Engineer: The target is a replication factor C C-terminal domain-containing protein from Agaricomycotina fungi, possibly just one domain of it.

Target sequence: MRVAAPNRVEMQTVMQHVSKRAGFDLPPEVADKIIDDSAGNLRKAILCLEALKMQPDLTNSSLAIAKPDWESYCHKVADLILSEQTPARVMEVRQKFYELLSHCIPPTVILKTVADRVVEKVDEQIKADVIHWAAIYETRMRIGSKKIYHLEAWVIKVMSIYKHFFYDMDLSGFD

Starting 70-residue minibinder: NEEEEEEEEEKEEKEEEYEIFKEPVEEFFSDLLEEVEEKVTDEEKREEKIEELKEMRKMYLEDLKDNFLN

Predicted starting complex, target first:
Amino acid sequence: MRVAAPNRVEMQTVMQHVSKRAGFDLPPEVADKIIDDSAGNLRKAILCLEALKMQPDLTNSSLAIAKPDWESYCHKVADLILSEQTPARVMEVRQKFYELLSHCIPPTVILKTVADRVVEKVDEQIKADVIHWAAIYETRMRIGSKKIYHLEAWVIKVMSIYKHFFYDMDLSGFD
Amino acid sequence: NEEEEEEEEEKEEKEEEYEIFKEPVEEFFSDLLEEVEEKVTDEEKREEKIEELKEMRKMYLEDLKDNFLN
């Protein structure tokens, strides 16, 4: 017996059905973006649809939190990354990424904005590494799946680069 | 067979993605473990934190592997 996940047409149909039952119009373009961002996971798509329903200006745009707000939010994520490099902070950043994604901010935009902010604040000696790994993970996000995990992996890599920079300074003082 | 070749190619790609993510995760936890061993002086507290970090690393890597290979 073959058990298949819903295809794009089936997901679009279900999402239109749910939006009609909830009493709001869902533009097909917005539904397509949610389907793409949900990577074929209907449950994630429905959760994203529910988050968009709670937005007061859903009917005015296909879209997301106001641009100044999301950019400030990304800058706060960058500040969190640089303030502490622990597993707890990684989980905190993960929650911030889920919030951005639920407001339909594209993952590549999130990565670029957070990376630009990190580059502004870090020592010159590590800027190139931060940018290098951002490019690697951006490329993998475009051709791979599991976009949230690519964002998180970049965060972890930045945290490791940052800790190594300070660790190397300590060791060089003790030859 | 085309199905076998496509399946094998997809598996190789997923394994390459996992390895790229595994390396920074292992580095991150190694740095944390080293810091705990150097800076936590209470032996019982140090051992507890070390075991906590090792368990977190195991769980994180297992979750990562499941999401990239399955």

Where does the binder sit?

Analyst: Its two helices lie across a mostly helical site, with a nonpolar patch at target P87, V90, M91, I156 and M159 and polar residues around it. All structures and effects here are computed, not measured by experiment.

Engineer: Do the binder mutations V25I, L33I, E34K and Y60S improve the fit?

Analyst: No, predicted binding worsens, with no reliable pose. Binder Y60 packs on target M91, E152 and I156 and hydrogen-bonds to E152. Serine probably cannot fill that space, though four simultaneous changes obscure the cause.

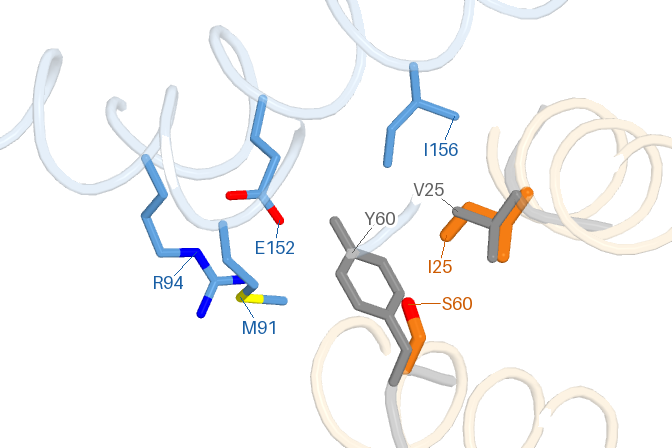
Y60S and V25I overlaid on the earlier pose near M91, E152 and I156, with old side chains gray, new ones orange and target residues blue. Dashes in these pictures mark polar contacts in a single prediction; the text follows the consensus of the predictions, so the two can differ.

Engineer: Is F21Y likely to hurt?

Analyst: No, predicted binding stays about the same. On the first helix, F21 touches target H150 and A153. Tyrosine contacts Y149, E152 and A153 and hydrogen-bonds to E152, for no net benefit.

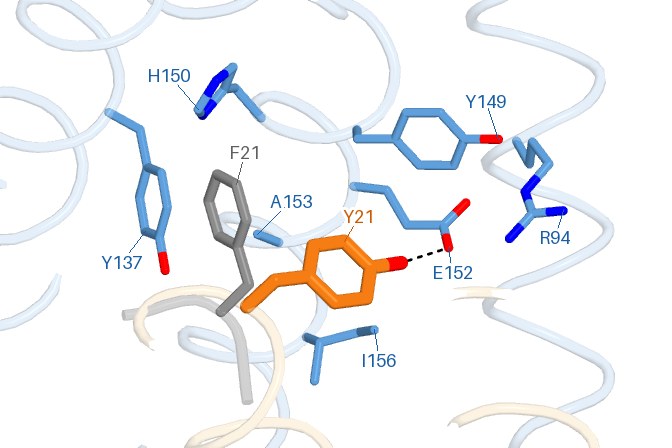
F21Y beside target Y149, H150, E152 and A153.

Engineer: Does the design with E17D, E35V, E38R and D63N bind more tightly than the running best?

Analyst: No, it is predicted to be weaker, and its placement is uncertain. Valine cannot keep E35's salt bridge to target K163, and E17D shortens a side chain resting on R140. Either might contribute, while the other two positions only graze the target.

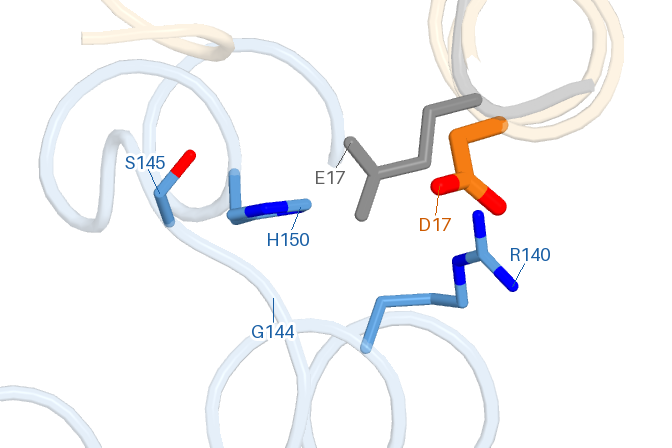
E17D overlaid on the earlier pose near target R140 and H150.

Engineer: Does E13Q improve complementarity?

Analyst: No, computed binding is essentially unchanged. E13 only brushes target I143, and glutamine makes no lasting contact, so little seems at stake.

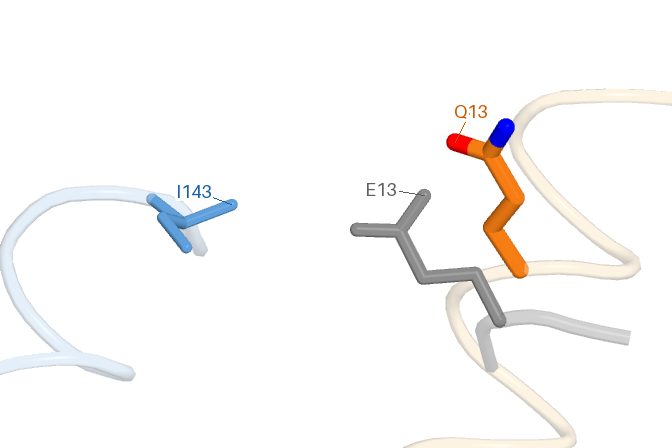
E13Q near target I143.

Engineer: Would F21D, F28Y and E34S harm the interaction?

Analyst: Yes, predicted binding falls, and no dependable pose emerges. F28 nestles among target Q85, T86, P87, V90, I156 and M159. Burying a hydroxyl there could be costly, as could replacing the F21 ring with a charge.

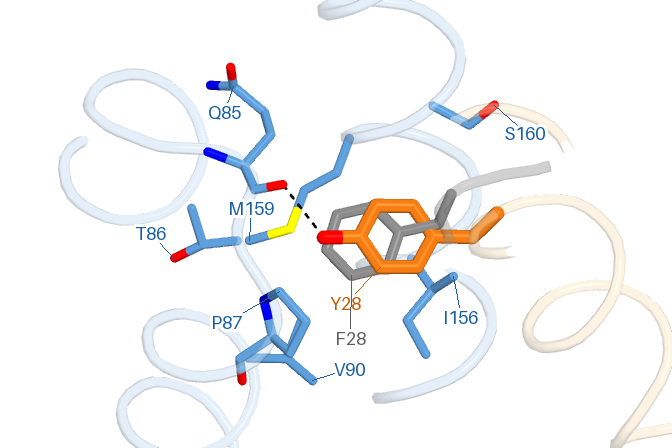
F28Y with target P87, V90, I156 and M159.

Engineer: Is binding tighter with E17K, D31E, Y60E and F68L?

Analyst: No, the prediction is weaker, again without a trustworthy pose. Position 17 turns positive beside target R140, position 60 turns negative beside E152, and contacts from D31 to H164 and F68 to Y149 may suffer. Charge repulsion is plausible but unproven.

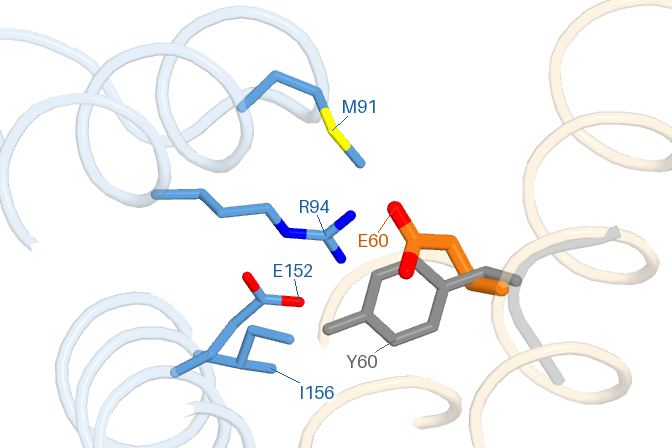
Y60E overlaid on the earlier pose near target M91, E152 and I156.

Engineer: Does M56Q improve the fit?

Analyst: Yes, predicted binding improves, making this the running best. Both side chains rest on target P87 from the second helix, and binder L32 gains contact with K163. Glutamine is similar in length but more polar; the contacts don't clearly explain its advantage.

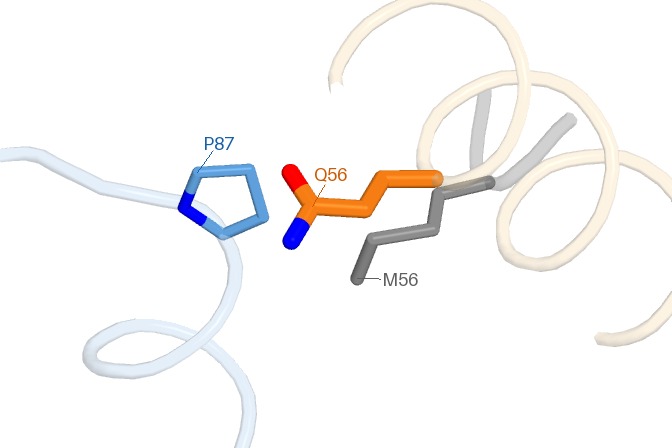
M56Q beside target P87.

Engineer: Is V36P likely to hurt?

Analyst: Yes, predicted binding worsens. Neither residue holds a contact with the target, but proline lacks the backbone NH that helices use, so it may distort the first helix.

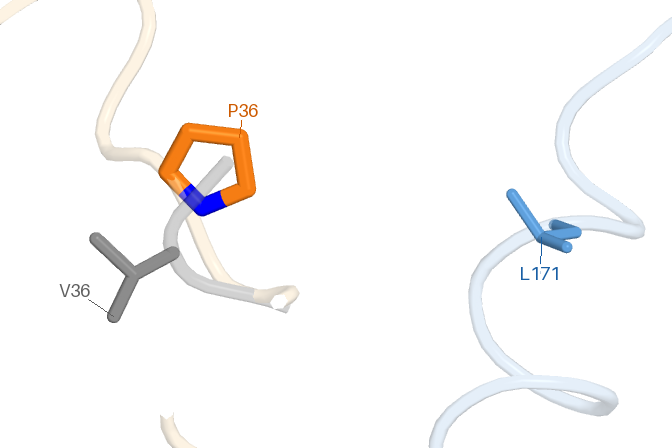
V36P near target L171.

Engineer: Does F21L bind more tightly than the running best?

Analyst: Yes, far more tightly in the prediction, and it is carried forward. Leucine keeps the contacts F21 now makes with target Y149 and H150. Meanwhile, binder E17 gains packing on G144 and hydrogen bonds to H150 and the S145 backbone. The smaller side chain may let the helix settle more snugly.

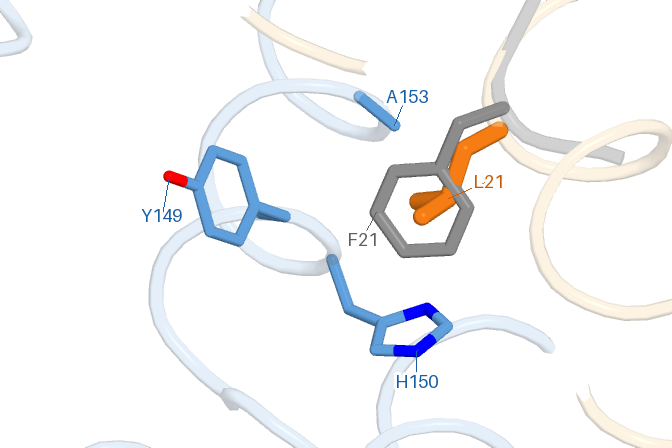
F21L with target Y149, H150 and A153.

Engineer: Do E17A, F28L and L53N improve complementarity?

Analyst: No, predicted binding is far worse. L28 keeps target I156 and M159 but loses Q85, T86, P87 and V90. A17 forfeits the hydrogen bonds, N53 loses a faint touch on P87, and binder L21 leaves Y149 and H150. An underfilled pocket at 28 is one plausible cause.

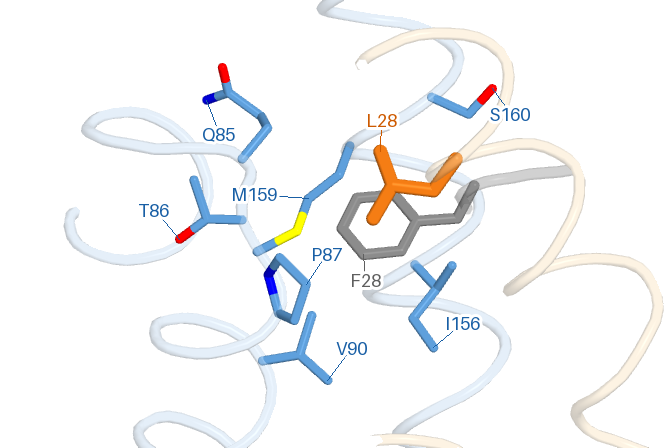
F28L with target P87, V90, I156 and M159.

Engineer: Would E17D, E38G, L53Y and N67Y hurt?

Analyst: Yes, predicted binding weakens despite new contacts. D17 trades its hydrogen bonds for a salt bridge to target R140, and Y53 packs on P87. Y67 bonds to S145 but gives up Y149 and the backbone bond with K146. Binder D63 loses its salt bridge to R94, and glycine may loosen the helix.

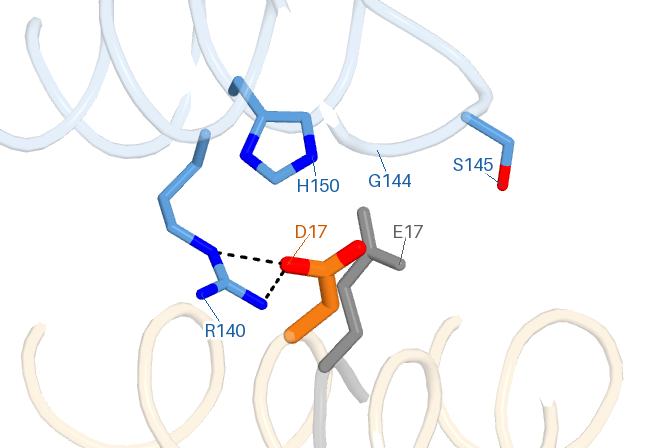
E17D with target R140, S145 and H150.

Engineer: Is binding tighter with I20F, E34K, K39R and Y60F?

Analyst: Yes, it is predicted to be tighter, and all four enter the running best. F20 extends from target R140 onto I136 and Y137, R39 reaches Y167, and K34 makes no steady contact. F60 gives up the E152 hydrogen bond and lies on V90 and M91. Broader packing may help, but no single mutation can be credited.

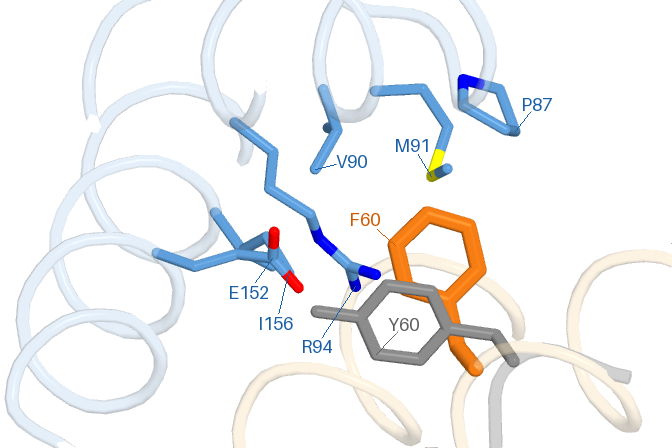
Y60F with target V90, M91 and E152.

Engineer: Do F29M, Q56Y, F60L and N67T improve the fit?

Analyst: No, computed binding is about level. M29 keeps target P87, Y56 adds A88, and T67 packs on K146 and Y149 without the hydrogen bond to Y149. L60 only skims V90 and M91, so gains and losses may cancel.

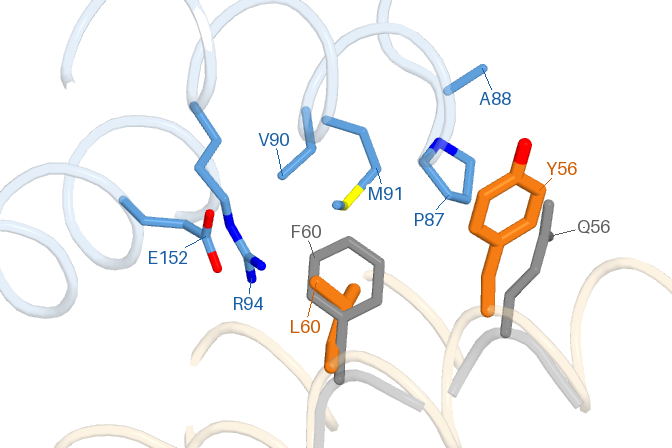
F60L and Q56Y with target P87, A88, V90 and M91.

Engineer: Is K49T likely to hurt?

Analyst: No, predicted binding hardly moves. Neither side chain engages the target, although binder E38 picks up a hydrogen bond to Y167.

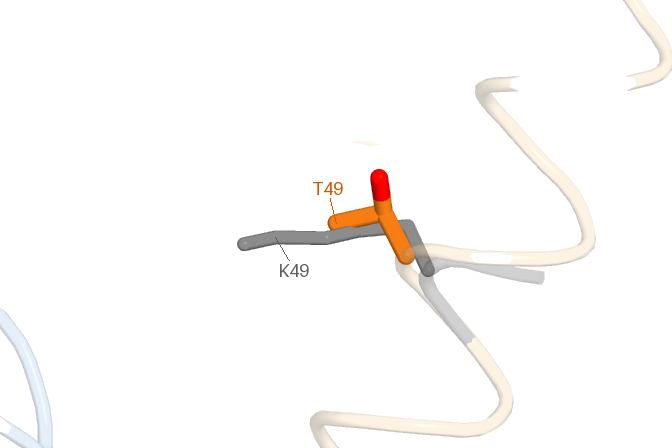
K49T, with no target residue close enough to draw.

Engineer: Does the design with E12A, V25I and F68I bind more tightly?

Analyst: Yes, according to the prediction, and it becomes the running best. A12 stays off the target, I25 grazes I156 as valine does, and I68 keeps K146 but loses Y149. Binder E38 bonds to Y167, but it also does so with K49T, leaving the gain unexplained.

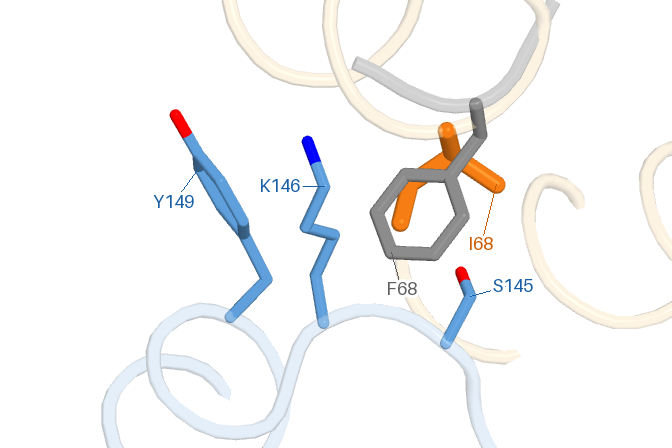
F68I with target K146 and Y149.

Engineer: Does N67I improve complementarity?

Analyst: No, predicted binding is far worse, and the pose changes. Near the end of the second helix, N67 hydrogen-bonds to target Y149 and has a backbone bond with K146. Isoleucine lands on P87 and M91 instead. A purely nonpolar side chain here may favor a different placement.

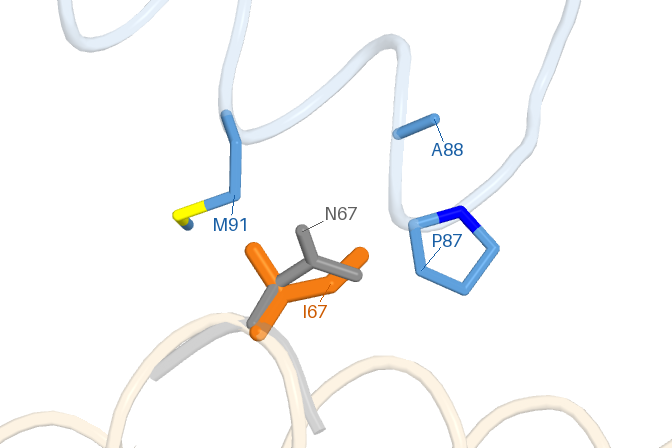
N67I near target P87 and M91, with the old binder overlaid on the new pose.

Engineer: Would F29Y, D31E, L32I and E35A damage the interaction?

Analyst: Yes, severely in the prediction, with the binder repositioned. Positions 29 and 32 leave target P87, and I32 moves to H164 and Y167. The D31 hydrogen bond to H164 and the E35 salt bridge to K163 both vanish. These contacts may jointly hold the first helix in register.

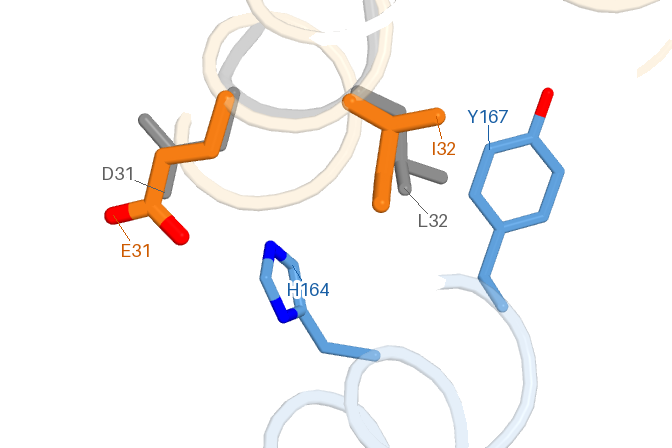
L32I and D31E near target H164 and Y167, with the old binder overlaid on the new pose.

Engineer: Is binding tighter with E17T?

Analyst: No, predicted binding is essentially unchanged. Threonine loses the hydrogen bonds to target S145 and only brushes R140 and H150. Those bonds therefore look dispensable here, which cautions against crediting E17 for the F21L gain.

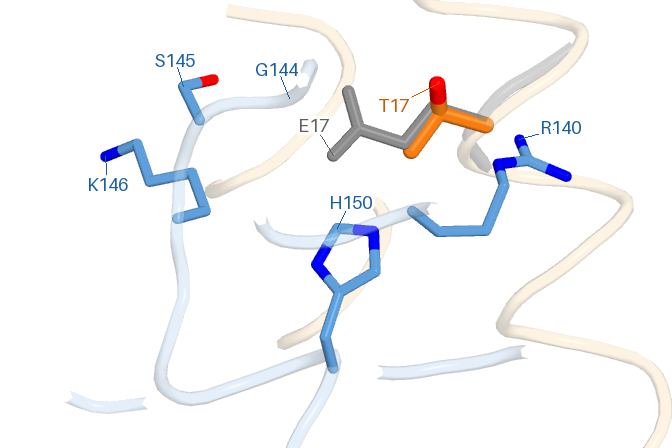
E17T with target R140, S145 and H150.

Engineer: Which design is best overall?

Analyst: The one carrying E12A, I20F, F21L, V25I, E34K, K39R, M56Q, Y60F and F68I. It is predicted to bind far better than the start, with a confidently modelled interface.

Final sequence: NEEEEEEEEEKAEKEEEYEFLKEPIEEFFSDLLKEVEERVTDEEKREEKIEELKEQRKMFLEDLKDNILN

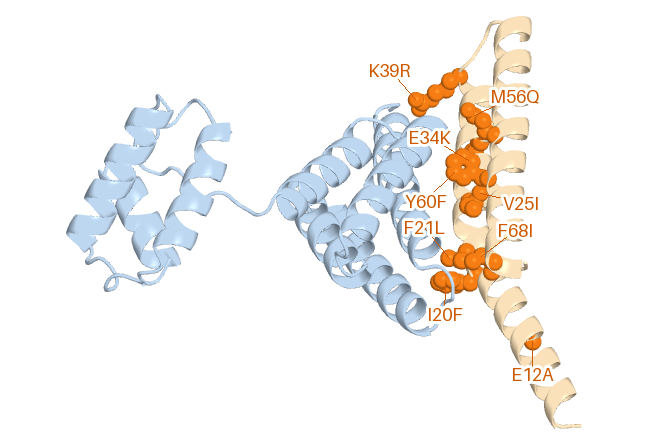
The final complex, with the target pale blue, the binder pale orange and side chains that differ from the start as orange spheres.

Engineer: What does this target want from a binder?

Analyst: The predictions favor nonpolar cover for the patch around target P87, supplied by binder F28, F29, L32 and F60, with F20 on I136 and Y137. Single mutations give the clearest preferences: leucine over an aromatic at 21, glutamine over methionine at 56, and asparagine over isoleucine at 67.

Around that core, the favored design pairs binder acids with target bases: E16 with R140, E27 with K157, E35 with K163 and D63 with R94. Binder D31 bonds to H164 and R39 pairs with D170, though none of these pairings is tested alone. Positions 13, 17 and 49 tolerate the uncharged polar replacements tried.

The predictions argue against proline at 36 and isoleucine at 67. More tentatively, since the evidence comes from combined mutations, they discourage replacing F28, putting a small polar or charged residue at 60, and removing the acid at 35.